Mutations in a minibinder against a DUF371 domain-containing protein

The target is a DUF371 domain-containing protein: MSDPTTTSDGGERKDDIDERERTLEEIIHARGHENVSAEHASTFEVSTDDFLTPAGDCILAIEADRAPADFDPEFVAACQQRDATITVTLEADGHRDSVRGRGDPELEFSSERSAVGRTSEYVDERTIALESEHAAEGFDRDLVDSLAAGADVTVTITVSVDD

Starting minibinder: MSLEKAKELVDKHFEDPELREGLKFALDIYALTKSDNLMEAVGEIFINKFAKSPEEAEKAKKKFVIISEGWKDGDEEEALKKLEQ

This is the structural model for those sequences.
Amino acid sequence: MSDPTTTSDGGERKDDIDERERTLEEIIHARGHENVSAEHASTFEVSTDDFLTPAGDCILAIEADRAPADFDPEFVAACQQRDATITVTLEADGHRDSVRGRGDPELEFSSERSAVGRTSEYVDERTIALESEHAAEGFDRDLVDSLAAGADVTVTITVSVDD
Amino acid sequence: MSLEKAKELVDKHFEDPELREGLKFALDIYALTKSDNLMEAVGEIFINKFAKSPEEAEKAKKKFVIISEGWKDGDEEEALKKLEQ
Repeated sequence: MSDPTTTSDGGERKDDIDERERTLEEIIHARGHENVSAEHASTFEVSTDDFLTPAGDCILAIEADRAPADFDPEFVAACQQRDATITVTLEADGHRDSVRGRGDPELEFSSERSAVGRTSEYVDERTIALESEHAAEGFDRDLVDSLAAGADVTVTITVSVDD
Repeated sequence: MSLEKAKELVDKHFEDPELREGLKFALDIYALTKSDNLMEAVGEIFINKFAKSPEEAEKAKKKFVIISEGWKDGDEEEALKKLEQ
């Protein structure tokens, strides 16, 4: 049995550190584009690029102000835990939708250009979540319509891990 | 799948020589920039230029996406399966 770490820092409560879930998040501000279709079946992507062609059917948002390489090391370390749950939430014009995937020790968080979630287990420098429950095509169509209208979007990436 | 294998699949699955070279160039653009958006934009330019109809262009785009994803997104097994259809 693991030994609980008893650290009292002034309270009488014994929070046994302690095996609680911890939740961390990173936020990206971006915007949609008239060419957002969100029809890709295996990935979704948020890019720092300032253009989008109709062929980019995995890209949900452009002009992102941050990329995985910009994320806090503590957040990245949490995403690299074997049992991390990673949730990606997009919100635009009052429409909101989320998708859940998992972390992995092999995640790199080294791309300076874009963040990608995948339904597969493939990892590259852009990958922020694996075995995502759906890809671009699975996002709510009211949300996608707002993105296709060019709305500002907030992308929140949340990681939960057991301590 | 390697970039070289992806280029071989382009040669195998596209007959127009100029389109082949354009699509291989699009793959090189991804290798250099790691931008899906740039690769796709370059590929679309060449497909639209050399496709003989909108129907041919759509088929070409789907095929190129299958090949590029097999390489850049690690979907080799699925890509090869789809290309055999």

All structures and outcomes here are computed predictions, untested by experiment.

The first round changes the binder's asparagine 37 to valine. In helix 3, Asn37 hydrogen-bonds to the target's Phe51 backbone and rests against Phe51 and Leu52. Is the variant predicted to bind worse? Yes, far worse, so the start remains the working design. No reliable bound arrangement emerges. Valine may give up the hydrogen bond without adding enough packing to compensate.

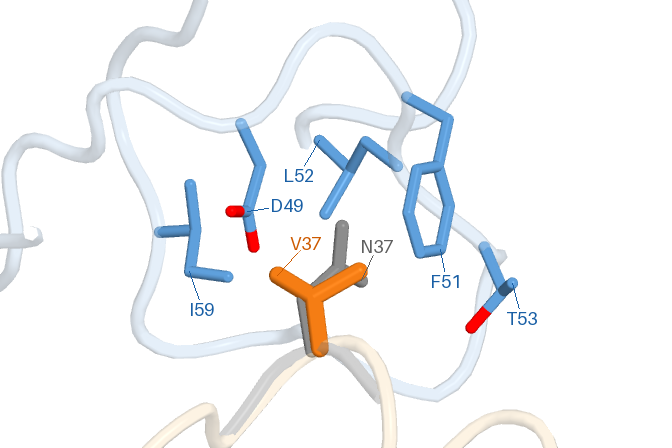
Asparagine 37 (gray) to valine (orange), overlaid on the earlier pose, with target residues including Phe51 and Leu52 in blue. Throughout, dashed lines are the polar contacts of just the one model drawn; the description keeps to bonds found in a majority of the models.

Also in helix 3, the binder's Glu40 lies against target Ala55. What is expected from changing glutamate 40 to leucine? Binding likely improves, and this becomes the working design. Leucine keeps the same contact, and its shorter side chain may fit better there.

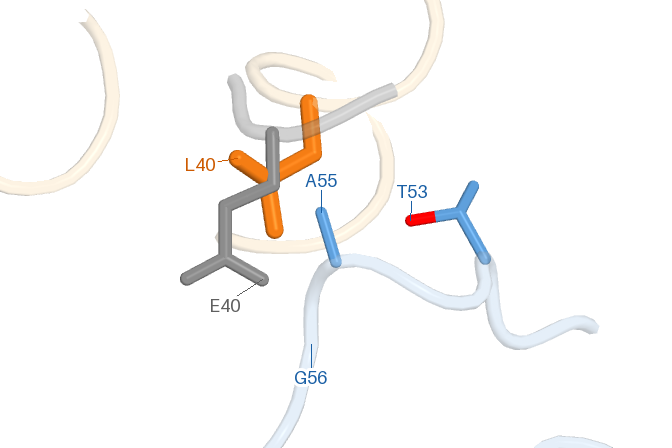
Glutamate 40 to leucine, near target Thr53, Ala55 and Gly56.

Nearby, the binder's Leu38 leans on target Phe51. Would leucine 38 to isoleucine be worth keeping? Not especially: predicted binding barely changes, and leucine stays. Isoleucine also meets the ring, which seems to accept either hydrophobic shape.

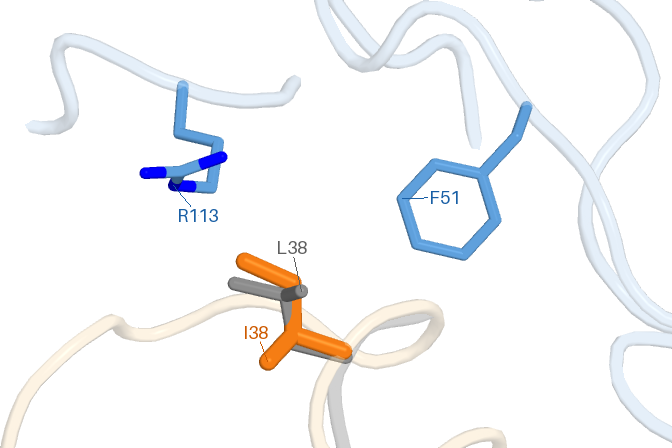
Leucine 38 to isoleucine, near target Phe51 and Arg113.

In binder helix 4, Asp73 forms salt bridges with target Arg118 and Arg126. Is aspartate 73 to glutamate expected to weaken binding? Yes, severely, and it is dropped. The variant cannot be placed confidently. Since the charge is unchanged, the extra length probably misaligns the carboxylate with the arginines.

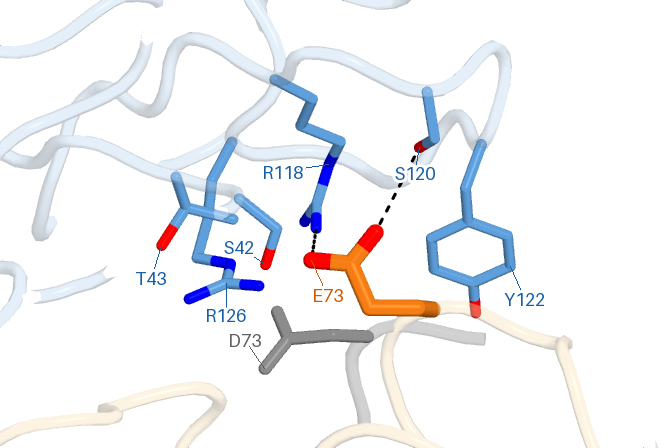
Aspartate 73 to glutamate, near target Arg118 and Arg126.

The binder's Glu44, in helix 3, only grazes target Thr53. How should glutamate 44 to asparagine compare with the working design? Binding is likely impaired, so glutamate stays. Asparagine brushes target Thr53 and Ala55, contacts too faint to explain the decline. Its lower tendency to form helices may contribute.

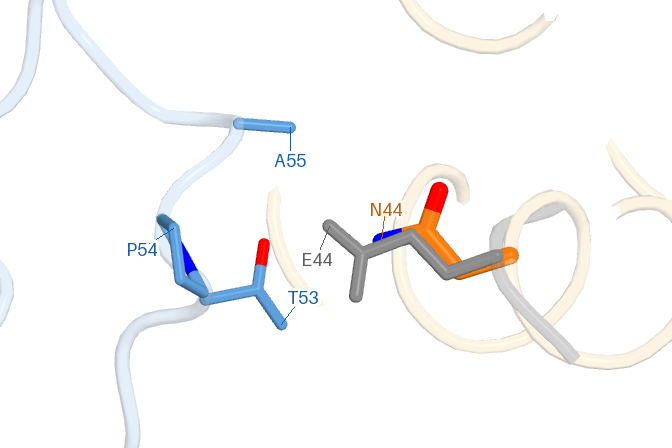
Glutamate 44 to asparagine, near target Thr53, Pro54 and Ala55.

From binder helix 4, Glu69 hydrogen-bonds to target His40. Would glutamate 69 to leucine be worth adopting? No, predicted binding falls sharply. Leucine hardly reaches the histidine, suggesting that this spot suits a polar side chain better than a hydrocarbon.

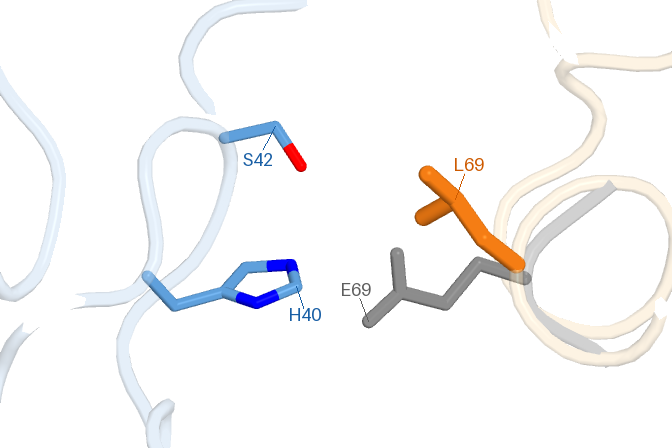
Glutamate 69 to leucine, near target His40 and Ser42.

Gly74, in a binder loop, lightly touches target Tyr122. Is glycine 74 to valine predicted to hurt binding? Yes, badly, and glycine remains. The modelled complex is too uncertain to give contacts. A branched side chain may crowd the tyrosine or resist the bend that glycine permits.

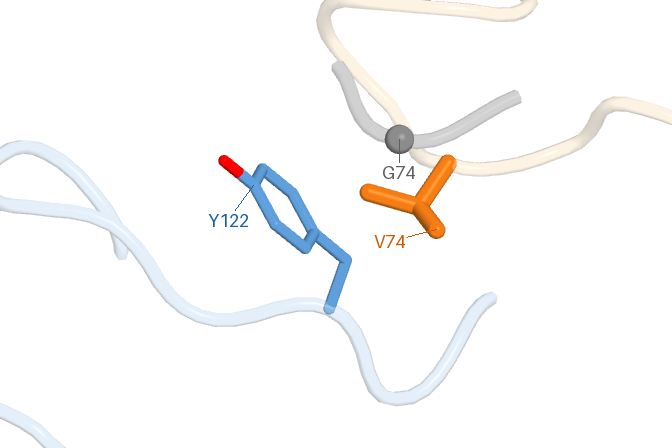
Glycine 74 to valine, near target Tyr122.

This round pairs serine 35 to glutamine with glutamate 69 to glutamine. The binder's loop residue Ser35 hydrogen-bonds to target Asp49 and rests on target Arg113, while binder Glu69 bonds to target His40. What is the expected outcome? Binding is likely much impaired, and neither is kept. No dependable pose is found. Glutamine may be too long to replace serine, but either mutation could be responsible.

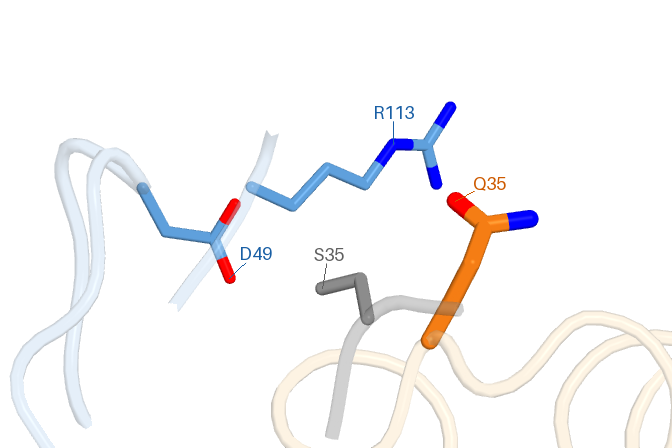
Serine 35 to glutamine, near target Asp49 and Arg113.

The working design's Leu40 sits against target Ala55. Would leucine 40 to aspartate be worth keeping? Not especially: predicted binding is about equal, and leucine stays. Aspartate makes the same contact. Both residues are shorter than glutamate, so length may matter more here than hydrophobicity.

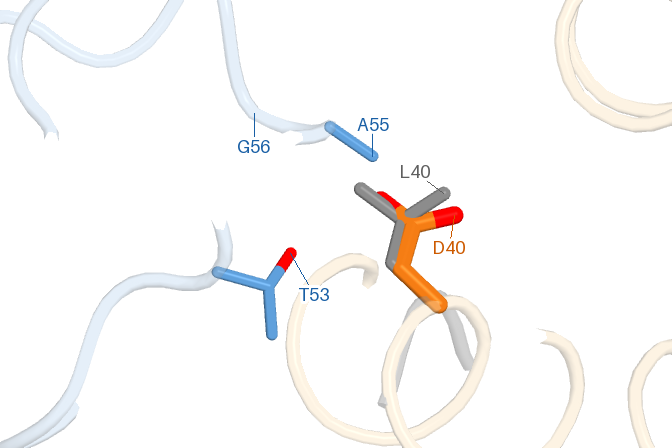
Leucine 40 to aspartate, near target Thr53, Ala55 and Gly56.

In binder helix 4, Lys72 holds its positive charge close to that of target Arg126. Is the lysine 72 to glycine variant expected to bind worse? Yes, far worse, and it is set aside. Its placement on the target is uncertain. Glycine removes the repulsion but probably loosens the helix beside the binder's Asp73.

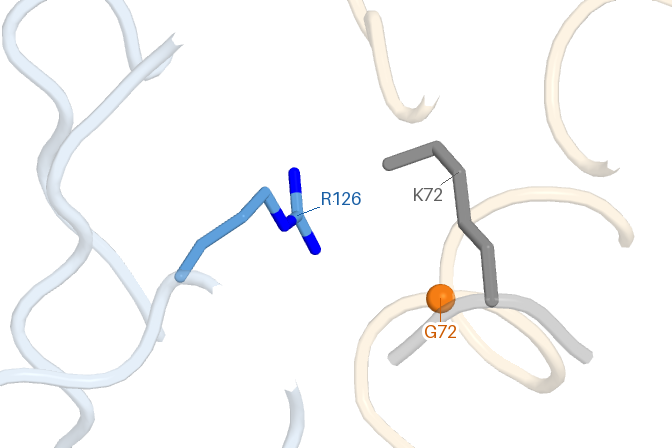
Lysine 72 to glycine, near target Arg126.

The next round changes the binder's aspartate 73 to phenylalanine, replacing the partner of target Arg118 and Arg126. How is binding expected to fare? It likely suffers greatly, so aspartate stays. No convincing complex forms in the prediction, presumably because a bulky, neutral ring cannot supply either salt bridge.

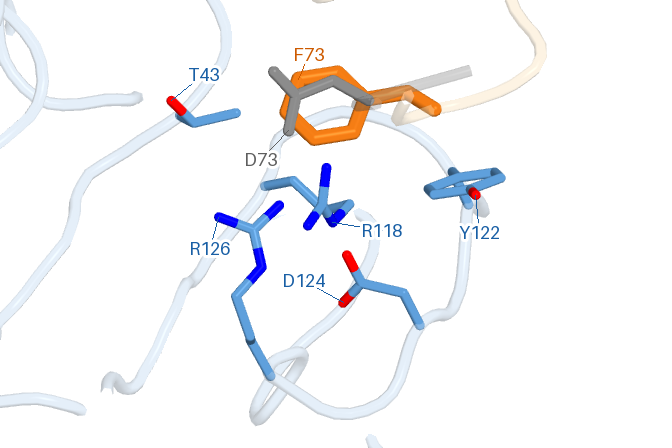
Aspartate 73 to phenylalanine, near target Arg118, Tyr122 and Arg126.

Asp36, in binder helix 3, forms a salt bridge with target Arg126 but lies near the negative charge of target Glu45. Would aspartate 36 to glutamate be worth adopting? No, predicted binding declines. Glutamate retains both interactions and adds packing against target Ile59. The contacts show no obvious loss, though the longer chain may sit less comfortably between the charges.

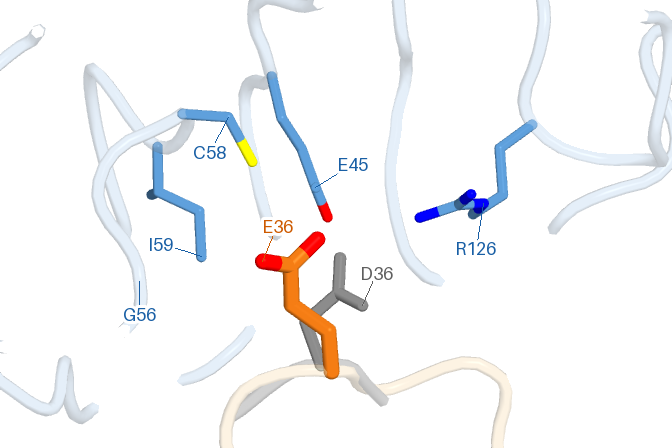
Aspartate 36 to glutamate, near target Glu45, Ile59 and Arg126.

Two binder mutations now come together: lysine 34 to histidine and asparagine 37 to lysine. The loop residue Lys34 forms a salt bridge with target Glu125. In the working design, Asn37 hydrogen-bonds to the target's Asp49 and Phe51 backbone and touches its Leu52. Is the pair predicted to bind worse? Yes, much worse, and both are discarded. There is no trustworthy pose. A lost salt bridge, a long charged chain in a snug site, or both could be the cause.

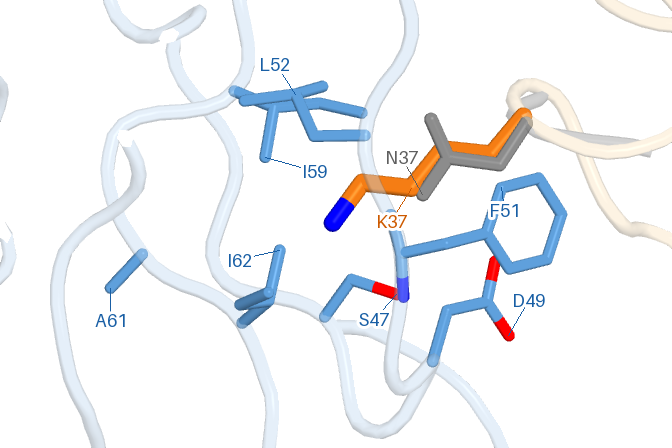
Asparagine 37 to lysine, overlaid on the earlier pose near target Asp49, Phe51 and Leu52.

Ile67, in binder helix 4, has no lasting contact with the target. What is expected of isoleucine 67 to phenylalanine? Binding is likely far weaker, and isoleucine remains. The binder no longer has a clear position on the target. Contacts do not explain this, but the larger ring may disturb the binder's own fold.

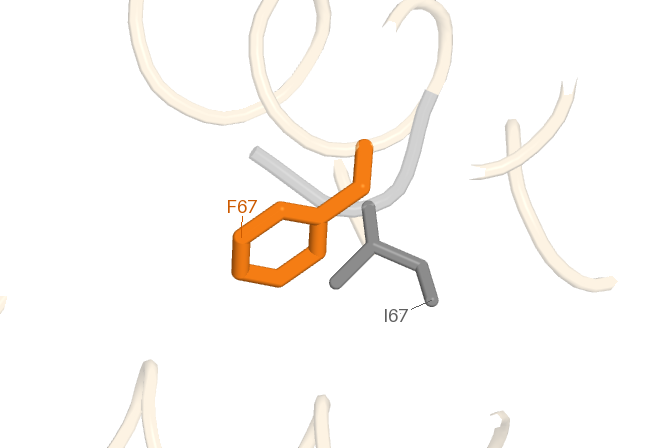
Isoleucine 67 to phenylalanine, with no target residue close enough to draw.

The binder's Val65, in helix 4, makes no consistent target contact, and its loop residue Asp75 just skims target Ser42. Would valine 65 to lysine plus aspartate 75 to glutamate be worth keeping? Yes, predicted binding improves, and both enter the working design. Lys65 hydrogen-bonds to the target's Ala55 backbone and forms a salt bridge with its Asp57, while Glu75 hydrogen-bonds to target Ser42. Longer polar side chains seem to close both gaps, though neither mutation can be credited alone.

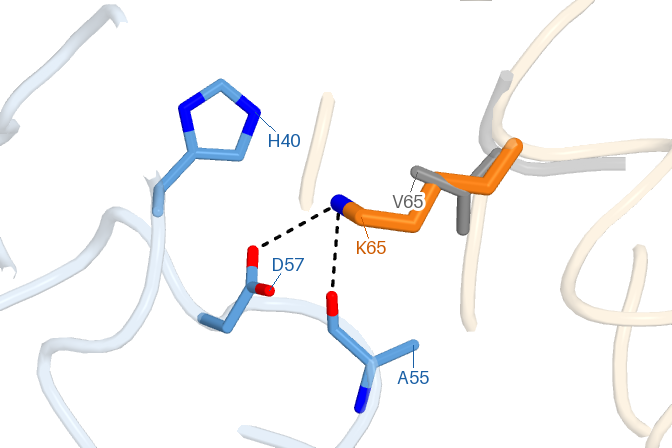
Valine 65 to lysine, near target His40, Ala55 and Asp57.

Another round combines asparagine 37 to isoleucine with glutamate 69 to asparagine. Binder Asn37 hydrogen-bonds to the target's Asp49 and Phe51 backbone, and binder Glu69 bonds to target His40 while lying near the like-charged target Asp57. Is this variant expected to bind worse? No, about equally, and the working design stands. Ile37 nestles against target Asp49, Phe51, Leu52 and Ile59, Asn69 only grazes target His40, and binder Asp73 now sits near the negative target Asp124. Isoleucine, larger than valine, may pack well enough to offset the lost bonds, while asparagine stays polar and may ease repulsion. Their separate effects are unknown.

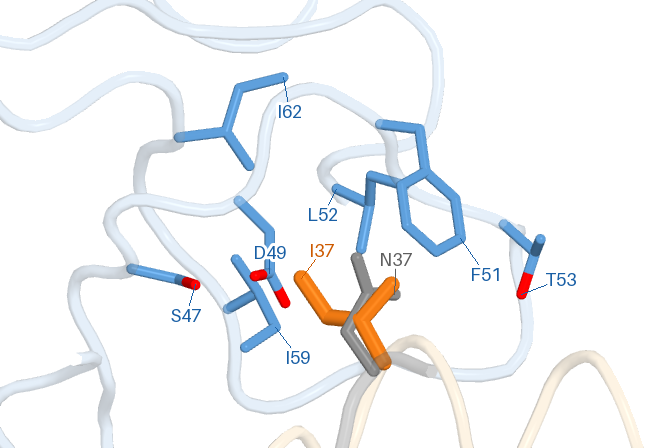
Asparagine 37 to isoleucine, near target Asp49, Phe51, Leu52 and Ile59.

The binder's Lys72 now makes a backbone hydrogen bond with target Arg126, their positive charges still close. How should lysine 72 to isoleucine compare? Binding likely improves, and the mutation joins the working design. Ile72 keeps the backbone bond. It probably relieves the repulsion while supporting the helix better than glycine does.

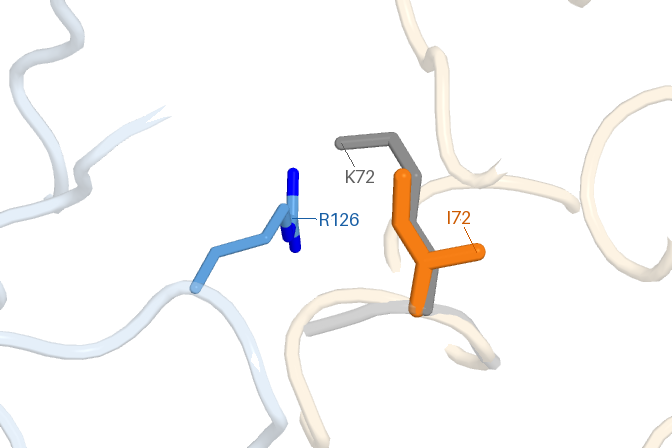
Lysine 72 to isoleucine, near target Arg126.

The binder's loop residue Gly74 still only brushes target Tyr122. Would glycine 74 to alanine be worth adopting? No, predicted binding drops steeply. Alanine presses against the tyrosine, but the hydrogen bond from binder Tyr30 to target Arg126 disappears. Even one methyl group may shift the loop or the binder's seating.

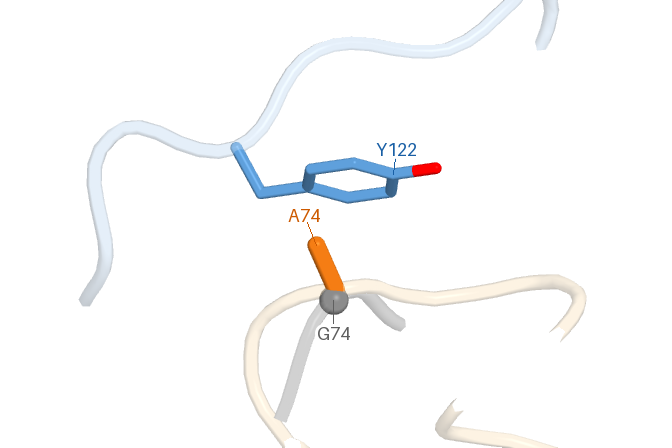
Glycine 74 to alanine, near target Tyr122.

The best design overall carries glutamate 40 to leucine, valine 65 to lysine, lysine 72 to isoleucine and aspartate 75 to glutamate. It is predicted to bind far better than the start, with a confidently modelled interface.

Its sequence: MSLEKAKELVDKHFEDPELREGLKFALDIYALTKSDNLMLAVGEIFINKFAKSPEEAEKAKKKFKIISEGWIDGEEEEALKKLEQ

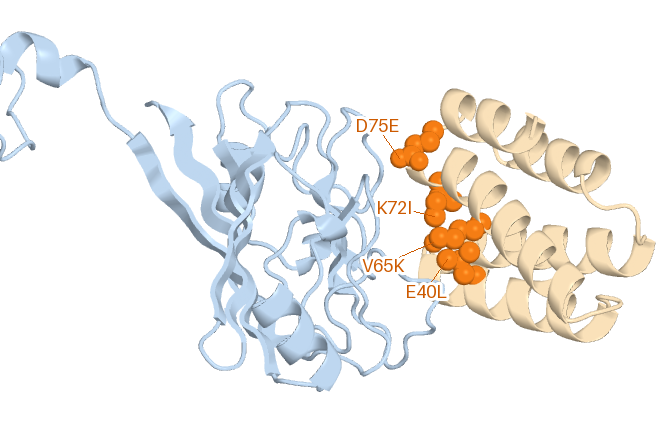
The final complex, with the target pale blue, the binder pale orange and side chains that differ from the start as orange spheres.

The predictions favor a binder that surrounds the target's Arg126: short acidic side chains at 36 and 73, the latter also reaching target Arg118, a hydrogen bond from Tyr30, and uncharged isoleucine at 72. Around the target's Phe51, they favor the binder's Asn37, or possibly isoleucine when paired with Asn69, and leucine or isoleucine at 38. Leucine or aspartate at 40 suits target Ala55. Polar binder residues complete the modelled interface, with Lys34, Ser35, Lys65, Glu69 and Glu75 meeting target Glu125, Asp49, Asp57, His40 and Ser42, respectively.

In the binder, the predictions argue against lengthening Asp36 or Asp73, adding a side chain at Gly74, and placing valine at 37, asparagine at 44, leucine at 69, glycine at 72 or phenylalanine at 67 or 73.